Mutating a minibinder against peptide deformylase

The target was peptide deformylase from a Planctomycetota bacterium.

Target sequence: MPATDAILTYPDPRLRRTAEPVEEVTPELRERVQAMFPLMYEAKGIGLAAPQIGWNKRLFVINVTGEKEDELALINPRILEKGGGTWLMEEGCLSLPGIHGKVRREKRIVVEAEDLDGNVLEIECDGLVARCILHEYDHLDGVLFIDRLSPAKKQSLKRKLRALEERAASAVR

Starting binder sequence: MSIKEDLREFGYRRAERIPEELRLLFIEEIEKLLENVPDSEDGELSEEERKRKKKEFLASIEEIVEEKGIYFRF

A model of the two together, with the target as the first chain:
């Protein structure tokens, strides 16, 4: 992780790119991924994807409980199954401060990924863990949760989204 | 530490991840869940039983979050 980087905010175009696969889990990559956890905690989040820190790689970290042993890093994830029906839940995102809305997602998934040691994991999960993984997975394809909101809800957020856009345009100068 | 106390601490740690304006609401819901948890006559549950109860408690928290429109920063 670059020593001075902060979490990118909408509408930064780096949030809209398709992330590239990780070719090898090196010690340098491991160290950089491990540094994402303290950044996520400081920001009061339960997930953080590499694109959100300007790193165009297919990986993210999550910790829905806040317990150290529940830290999870998923590298090159693939969603193998989606099931358990869907549920509608309010989501926020570190890259969209002050924005939240209801998103419908599957309750249960099976995900395959590599861990920080390069081992292949297969994880079956549901509830908040599954939702967090699906949210972070979207970032790897340049998808933000606002893309999944109803048209009416997105319209109601238009002023807030425009404010973020104007703030970003201002900072370019 | 009693199971009730353990669950309170567990639930309150989740509040740190909740947007500040929603934390009071979340804490109130946690305390309502705890009203149904006995001050155990057997305050020393096995580690396995404590893990099971925490998992059940987390599931109850997920229901509250869904019902009350509370959100996390994913």
């Amino acid at each position: 992780m670059p020593a001075t980087d902060a979490i990118l905010t909408y509408p930064d175009p780096r949030l809209r790119r398709t992330a590239e696969p990780v070719e090898e889990v090196t010690p340098e990559l491991r160290e950089r991924v491990q540094a994402m956890f303290p950044l996520m905690y400081e920001a009061k989040g339960i997930g953080l994807a590499a694109p959100q820190i300007g790193w165009n790689k297919r990986l993210f970290v999550i910790n829905v409980t806040g317990e150290k042993e529940d830290e999870l890093a998923l590298i090159n994830p693939r969603i193998l199954e989606k099931g358990g029906g869907t549920w509608l839940m309010e989501e926020g995102c570190l890259s969209l401060p002050g924005i939240h809305g209801k998103v419908r997602r599957e309750k249960r998934i099976v995900v395959e990924a590599e861990d920080l040691d390069g081992n292949v994991l297969e994880i079956e999960c549901d509830g908040l863990v599954a939702r967090c993984i699906l949210h972070e997975y979207d970032h790897l394809d340049g998808v933000l949760f606002i893309d999944r909101l109803s048209p009416a809800k997105k319209q109601s957020l238009k002023r807030k989204l425009r404010a973020l856009e104007e703030r970003a345009a201002s900072a370019v100068r | 530490m009693s199971i009730k106390e353990d669950l309170r601490e567990f639930g309150y740690r989740r509040a740190e991840r909740i947007p500040e304006e929603l934390r009071l609401l979340f804490i109130e819901e946690i305390e309502k869940l705890l009203e149904n948890v006995p001050d155990s006559e057997d305050g020393e549950l096995s580690e396995e039983e404590r893990k099971r109860k925490k998992k059940e408690f987390l599931a109850s928290i997920e229901e509250i979050v869904e019902e009350k429109g509370i959100y996390f920063r994913f």

All structures and effects on binding described here were computed by a predictive model, not measured in the lab.

The first design, R13F/F72I/R73Y/F74M, ranked about level with the starting binder, which remained the template. In helix 1, F13 exchanged a salt bridge to target E67 for packing against target Y41, T65 and G66. In the C-terminal tail, I72 and M74 both lost touch with target L128, while Y73 kept the arginine's backbone hydrogen bond to target I46. With the mutations made together, gains and losses may have cancelled.

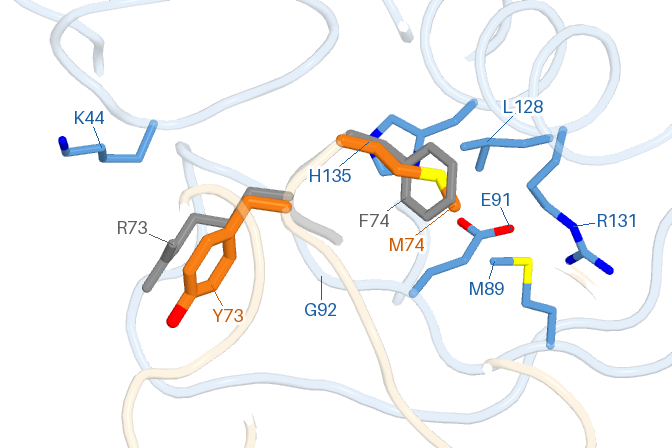
F74M and R73Y near target K44, M89, E91, G92, L128, R131 and H135, with old side chains in gray, new ones in orange and target residues in blue. Dashes in these pictures mark polar contacts in a single prediction; a bond that most other predictions lack is treated as absent in the text.

Y71R was predicted to bind worse and was dropped. The tyrosine, in the binder's tail, had lain against target E90, E91, G92 and H100. Arginine might seem a natural partner for those glutamates, but the model could not place it reliably. This suggests that the site valued a flat aromatic ring more than a positive charge.

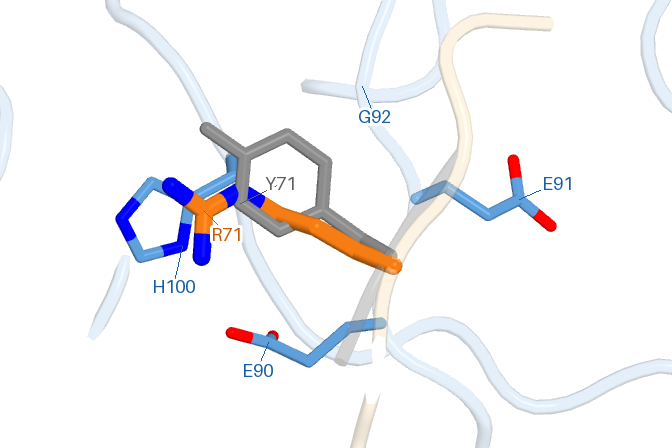
Y71R beside target E90, E91, G92 and H100.

F74M on its own was predicted to boost binding, and it became the template. The binder's last residue occupied a pocket lined by target I46, E91, R131, C132 and H135. Methionine kept those contacts and the backbone hydrogen bond to target G92, while trading target L128 for M89. A flexible hydrophobic chain may fit this pocket more easily than a rigid ring. The result also hinted that the other mutations in the first design had together offset a benefit.

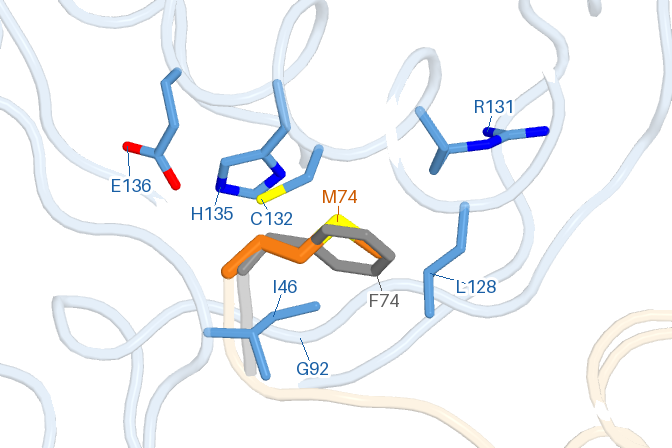
F74M among target I46, G92, L128, R131, C132, H135 and E136.

With A59K, predicted binding was stronger, and the lysine was carried forward. The alanine in helix 3 had made no lasting contact with the target, whereas lysine was long enough to form a salt bridge with target D126. That new charge pair was the likeliest source of the gain, although binder F10 also picked up packing against target T65.

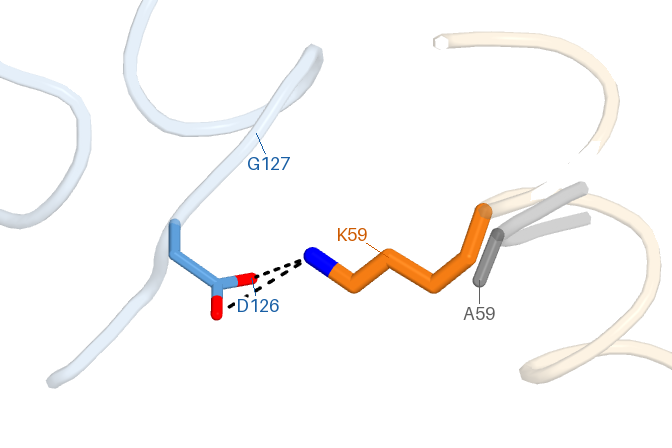
A59K next to target D126 and G127.

E16Y ranked worse, so the template kept its glutamate. Both side chains at this helix 1 position only grazed target K44, and the contacts therefore did not explain the result. Losing a negative charge near that lysine was one possible cost.

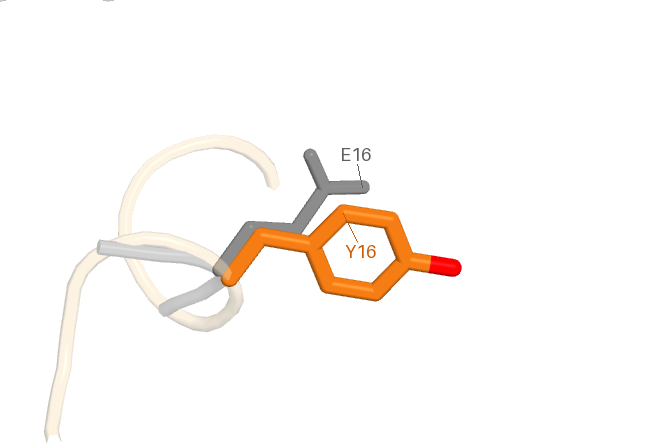
E16Y, with no target residue near enough to be drawn.

R17F was predicted to bind far better and was taken into the template. The arginine in helix 1 had packed against target K44 and I46, while the phenylalanine lay against target Y41, K44 and G45. Salt bridges also appeared between binder E16 and target K44, and between binder K54 and target E67. The gain could have come from the new ring, from removing a positive charge beside the target's lysine, or from both.

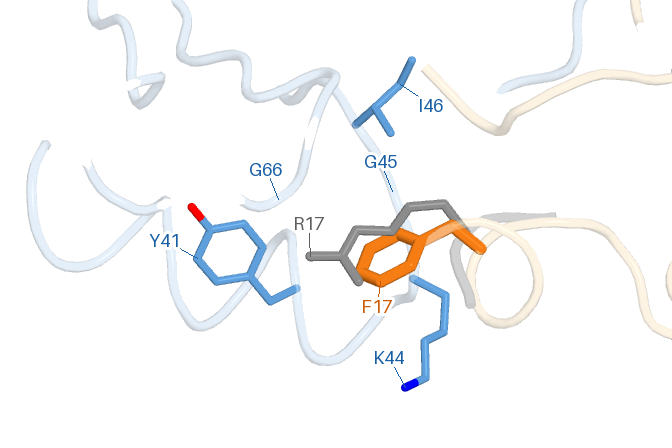
R17F with target Y41, K44, G45, I46 and G66.

F17S left the ranking essentially unchanged, and F17 stayed. Serine gave up the ring's packing and instead hydrogen bonded to the backbone of target K44, while binder E16 lost its salt bridge to that residue. Since such a small side chain did about as well, the earlier gain probably owed more to removing arginine than to adding an aromatic ring.

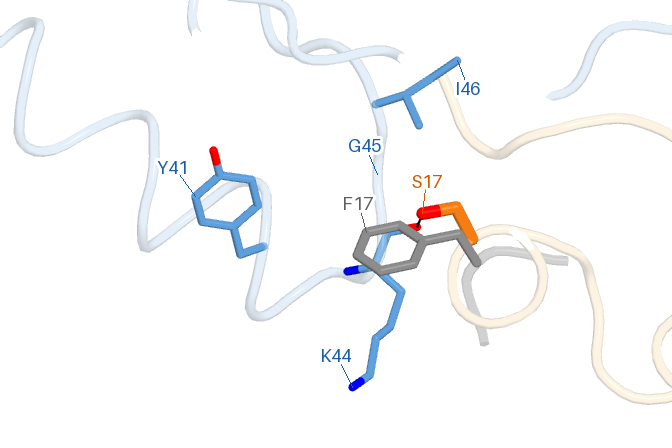
F17S facing target Y41, K44, G45 and I46.

The combination L22N/N36K/V65L/E66Q was predicted to be advantageous, and all four mutations entered the template. Positions 22 and 36, in helix 2, had no persistent target contact before or after. In helix 3, L65 packed against target L128, where the valine had touched target M89. Q66 kept the glutamate's packing on target W87 and added a hydrogen bond to the backbone of target L88, which an amide can donate and a charged carboxylate cannot. Binder E62 also gained contact with target W87. The helix 3 changes were the more obvious candidates, but no mutation was tested alone.

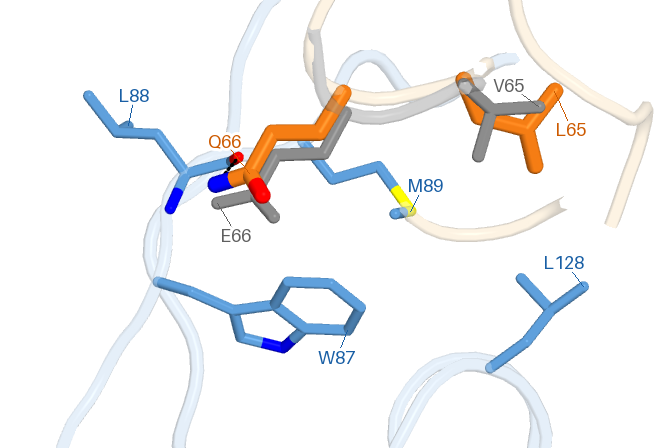
E66Q and V65L near target W87, L88, M89 and L128.

F17L was predicted to be tolerated but offered no advantage, so the template was unchanged. Leucine still touched target K44 but no longer reached target Y41 or G45, and binder R73 lost its hydrogen bond to the backbone of target K44. Aromatic, aliphatic and small polar residues had now all performed similarly at position 17, which supported the idea that arginine had been a liability there.

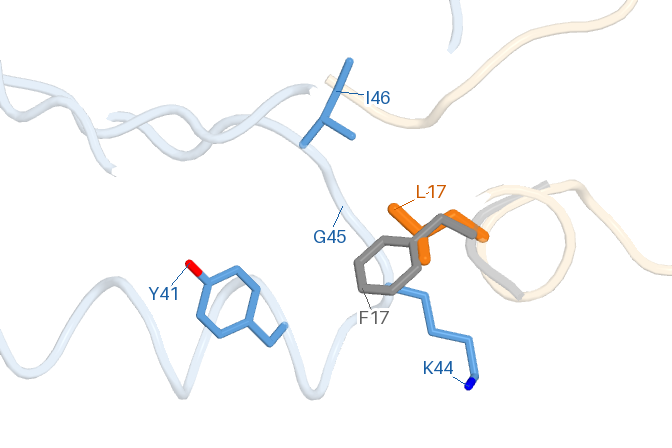
F17L alongside target Y41, K44, G45 and I46.

R14M made no real difference to predicted binding and was not kept. The arginine in helix 1 had hydrogen bonded to the backbone of target V64 and T65, and methionine preserved only the packing against T65. Binder F10 and R13 gained packing on target E67, while binder L58 lost target V64. Either the hydrogen bonds were worth little, or the neighbors made up for them.

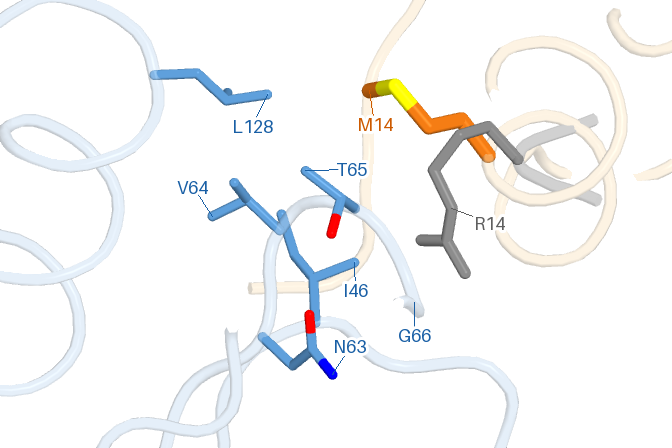
R14M near target I46, N63, V64, T65, G66 and L128.

R13T ranked about the same as the template, which retained R13. The short threonine lost the salt bridge to target E67 and made no stable contact in its place. That bridge appeared dispensable, perhaps because exposed charge pairs compete with water, or because binder K54 could pair with the same glutamate.

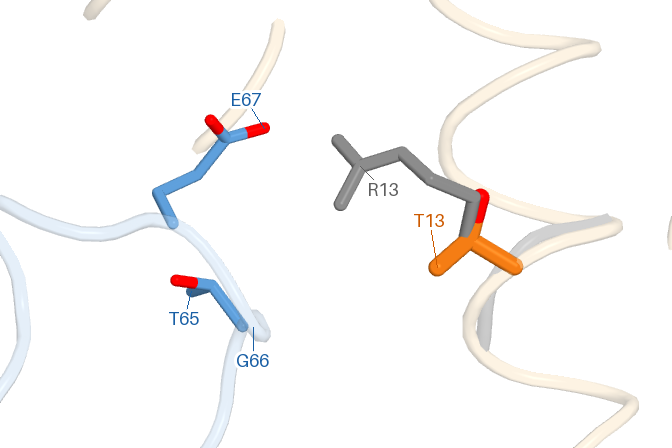
R13T opposite target T65, G66 and E67.

For R14M/E41P/L65V/R73P, predicted binding was neither stronger nor weaker, and none of the mutations was adopted. M14 behaved as it had alone, binder loop position 41 stayed clear of the target, and V65 returned from target L128 to M89. In the tail, P73 lost the hydrogen bond to the backbone of target K44 but kept the backbone pairing with target I46 and the packing on L94. Proline has no backbone NH, so that pairing presumably used its carbonyl. The result also suggested that leucine was not essential at position 65, though the other mutations could have masked a cost.

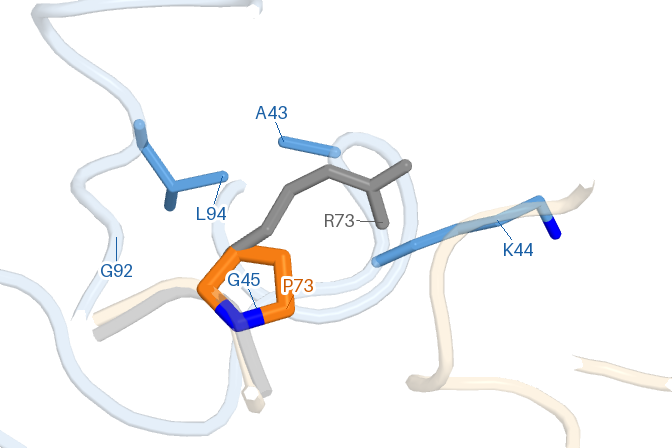
R73P with target A43, K44, G45, G92 and L94.

L58F was predicted to be neutral, and the leucine stayed. The larger ring in helix 3 extended the packing from target V64 to T65 and L128. Meanwhile, binder L65 lost target L128 and binder E62 lost target W87. The extra bulk seemed to redistribute the packing without improving it.

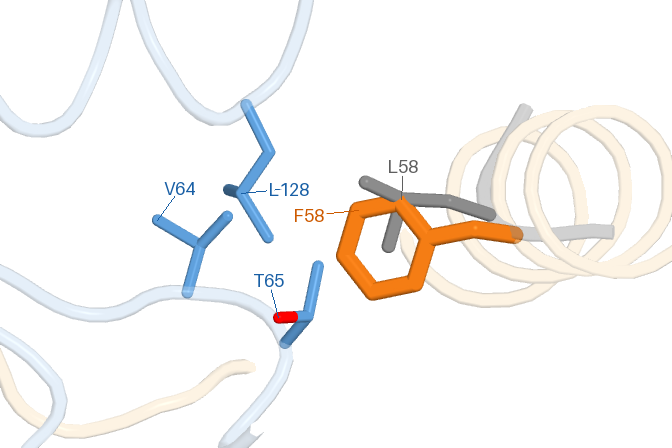
L58F against target V64, T65 and L128.

R73H also ranked level with the template and was set aside. Histidine lost the hydrogen bond to the backbone of target K44, kept the pairing with target I46, and packed against target G92 and C93 as well as L94. Binder F72 and M74 gained backbone hydrogen bonds to target G92 and G47, respectively. The added contacts brought no clear predicted benefit.

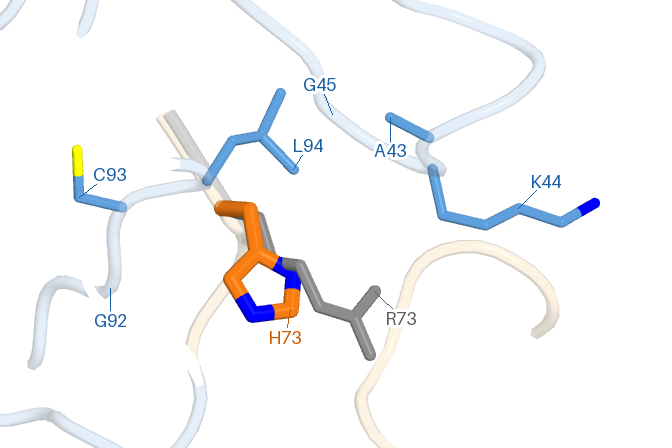
R73H beside target A43, K44, G45, G92, C93 and L94.

R73G was predicted to be tolerated, without displacing the template. Removing the side chain cost the contacts with target K44 and L94, and binder M74 lost its packing on target R131. The backbone hydrogen bond to target I46 survived, as it had with tyrosine, proline and histidine. Position 73 therefore seemed to contribute mainly through its main chain.

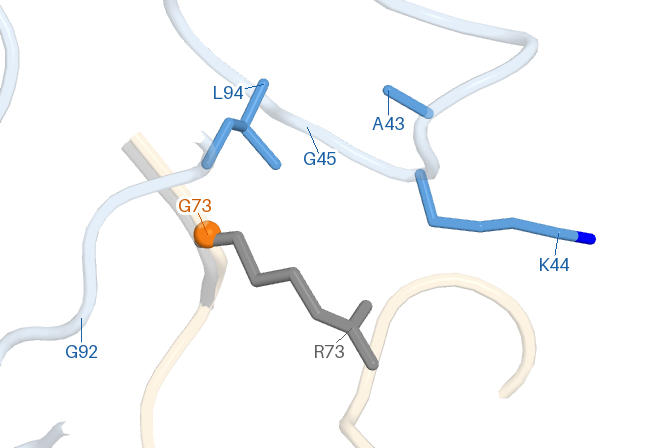
R73G near target A43, K44, G45, G92 and L94.

The best design overall carried R17F/L22N/N36K/A59K/V65L/E66Q/F74M. It ranked far better than the starting binder, and its interface was predicted with confidence.

Final binder sequence: MSIKEDLREFGYRRAEFIPEENRLLFIEEIEKLLEKVPDSEDGELSEEERKRKKKEFLKSIEEILQEKGIYFRM

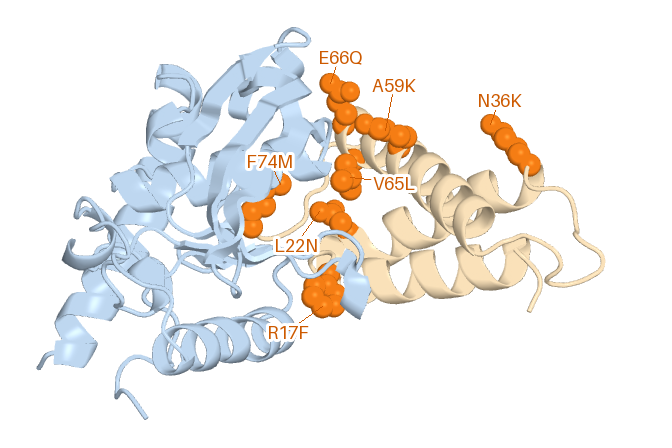
The whole final complex, with the target in pale blue, the binder in pale orange and the side chains that differ from the start as orange spheres.

For this target, the predictions favored a binder tail that pairs its backbone with target I46 and G92 and ends in methionine, rather than phenylalanine, in the pocket by target C132 and H135. They favored keeping tyrosine at binder position 71, against target E90 to G92 and H100, while position 73 accepted very different side chains. On helix 3, they favored lysine at 59 to meet target D126. Leucine at 65 by target L128 and glutamine at 66 by target W87 and L88 were supported only as part of a group.

On helix 1, the predictions favored an uncharged residue at binder position 17, with size mattering little, and glutamate at 16 near target K44. The arginines at 13 and 14 were each replaceable, and extra bulk at 58 in helix 3 brought no gain. The choices to avoid were arginine at 17 or 71 and tyrosine at 16, each predicted to diminish binding relative to the residue in the final design.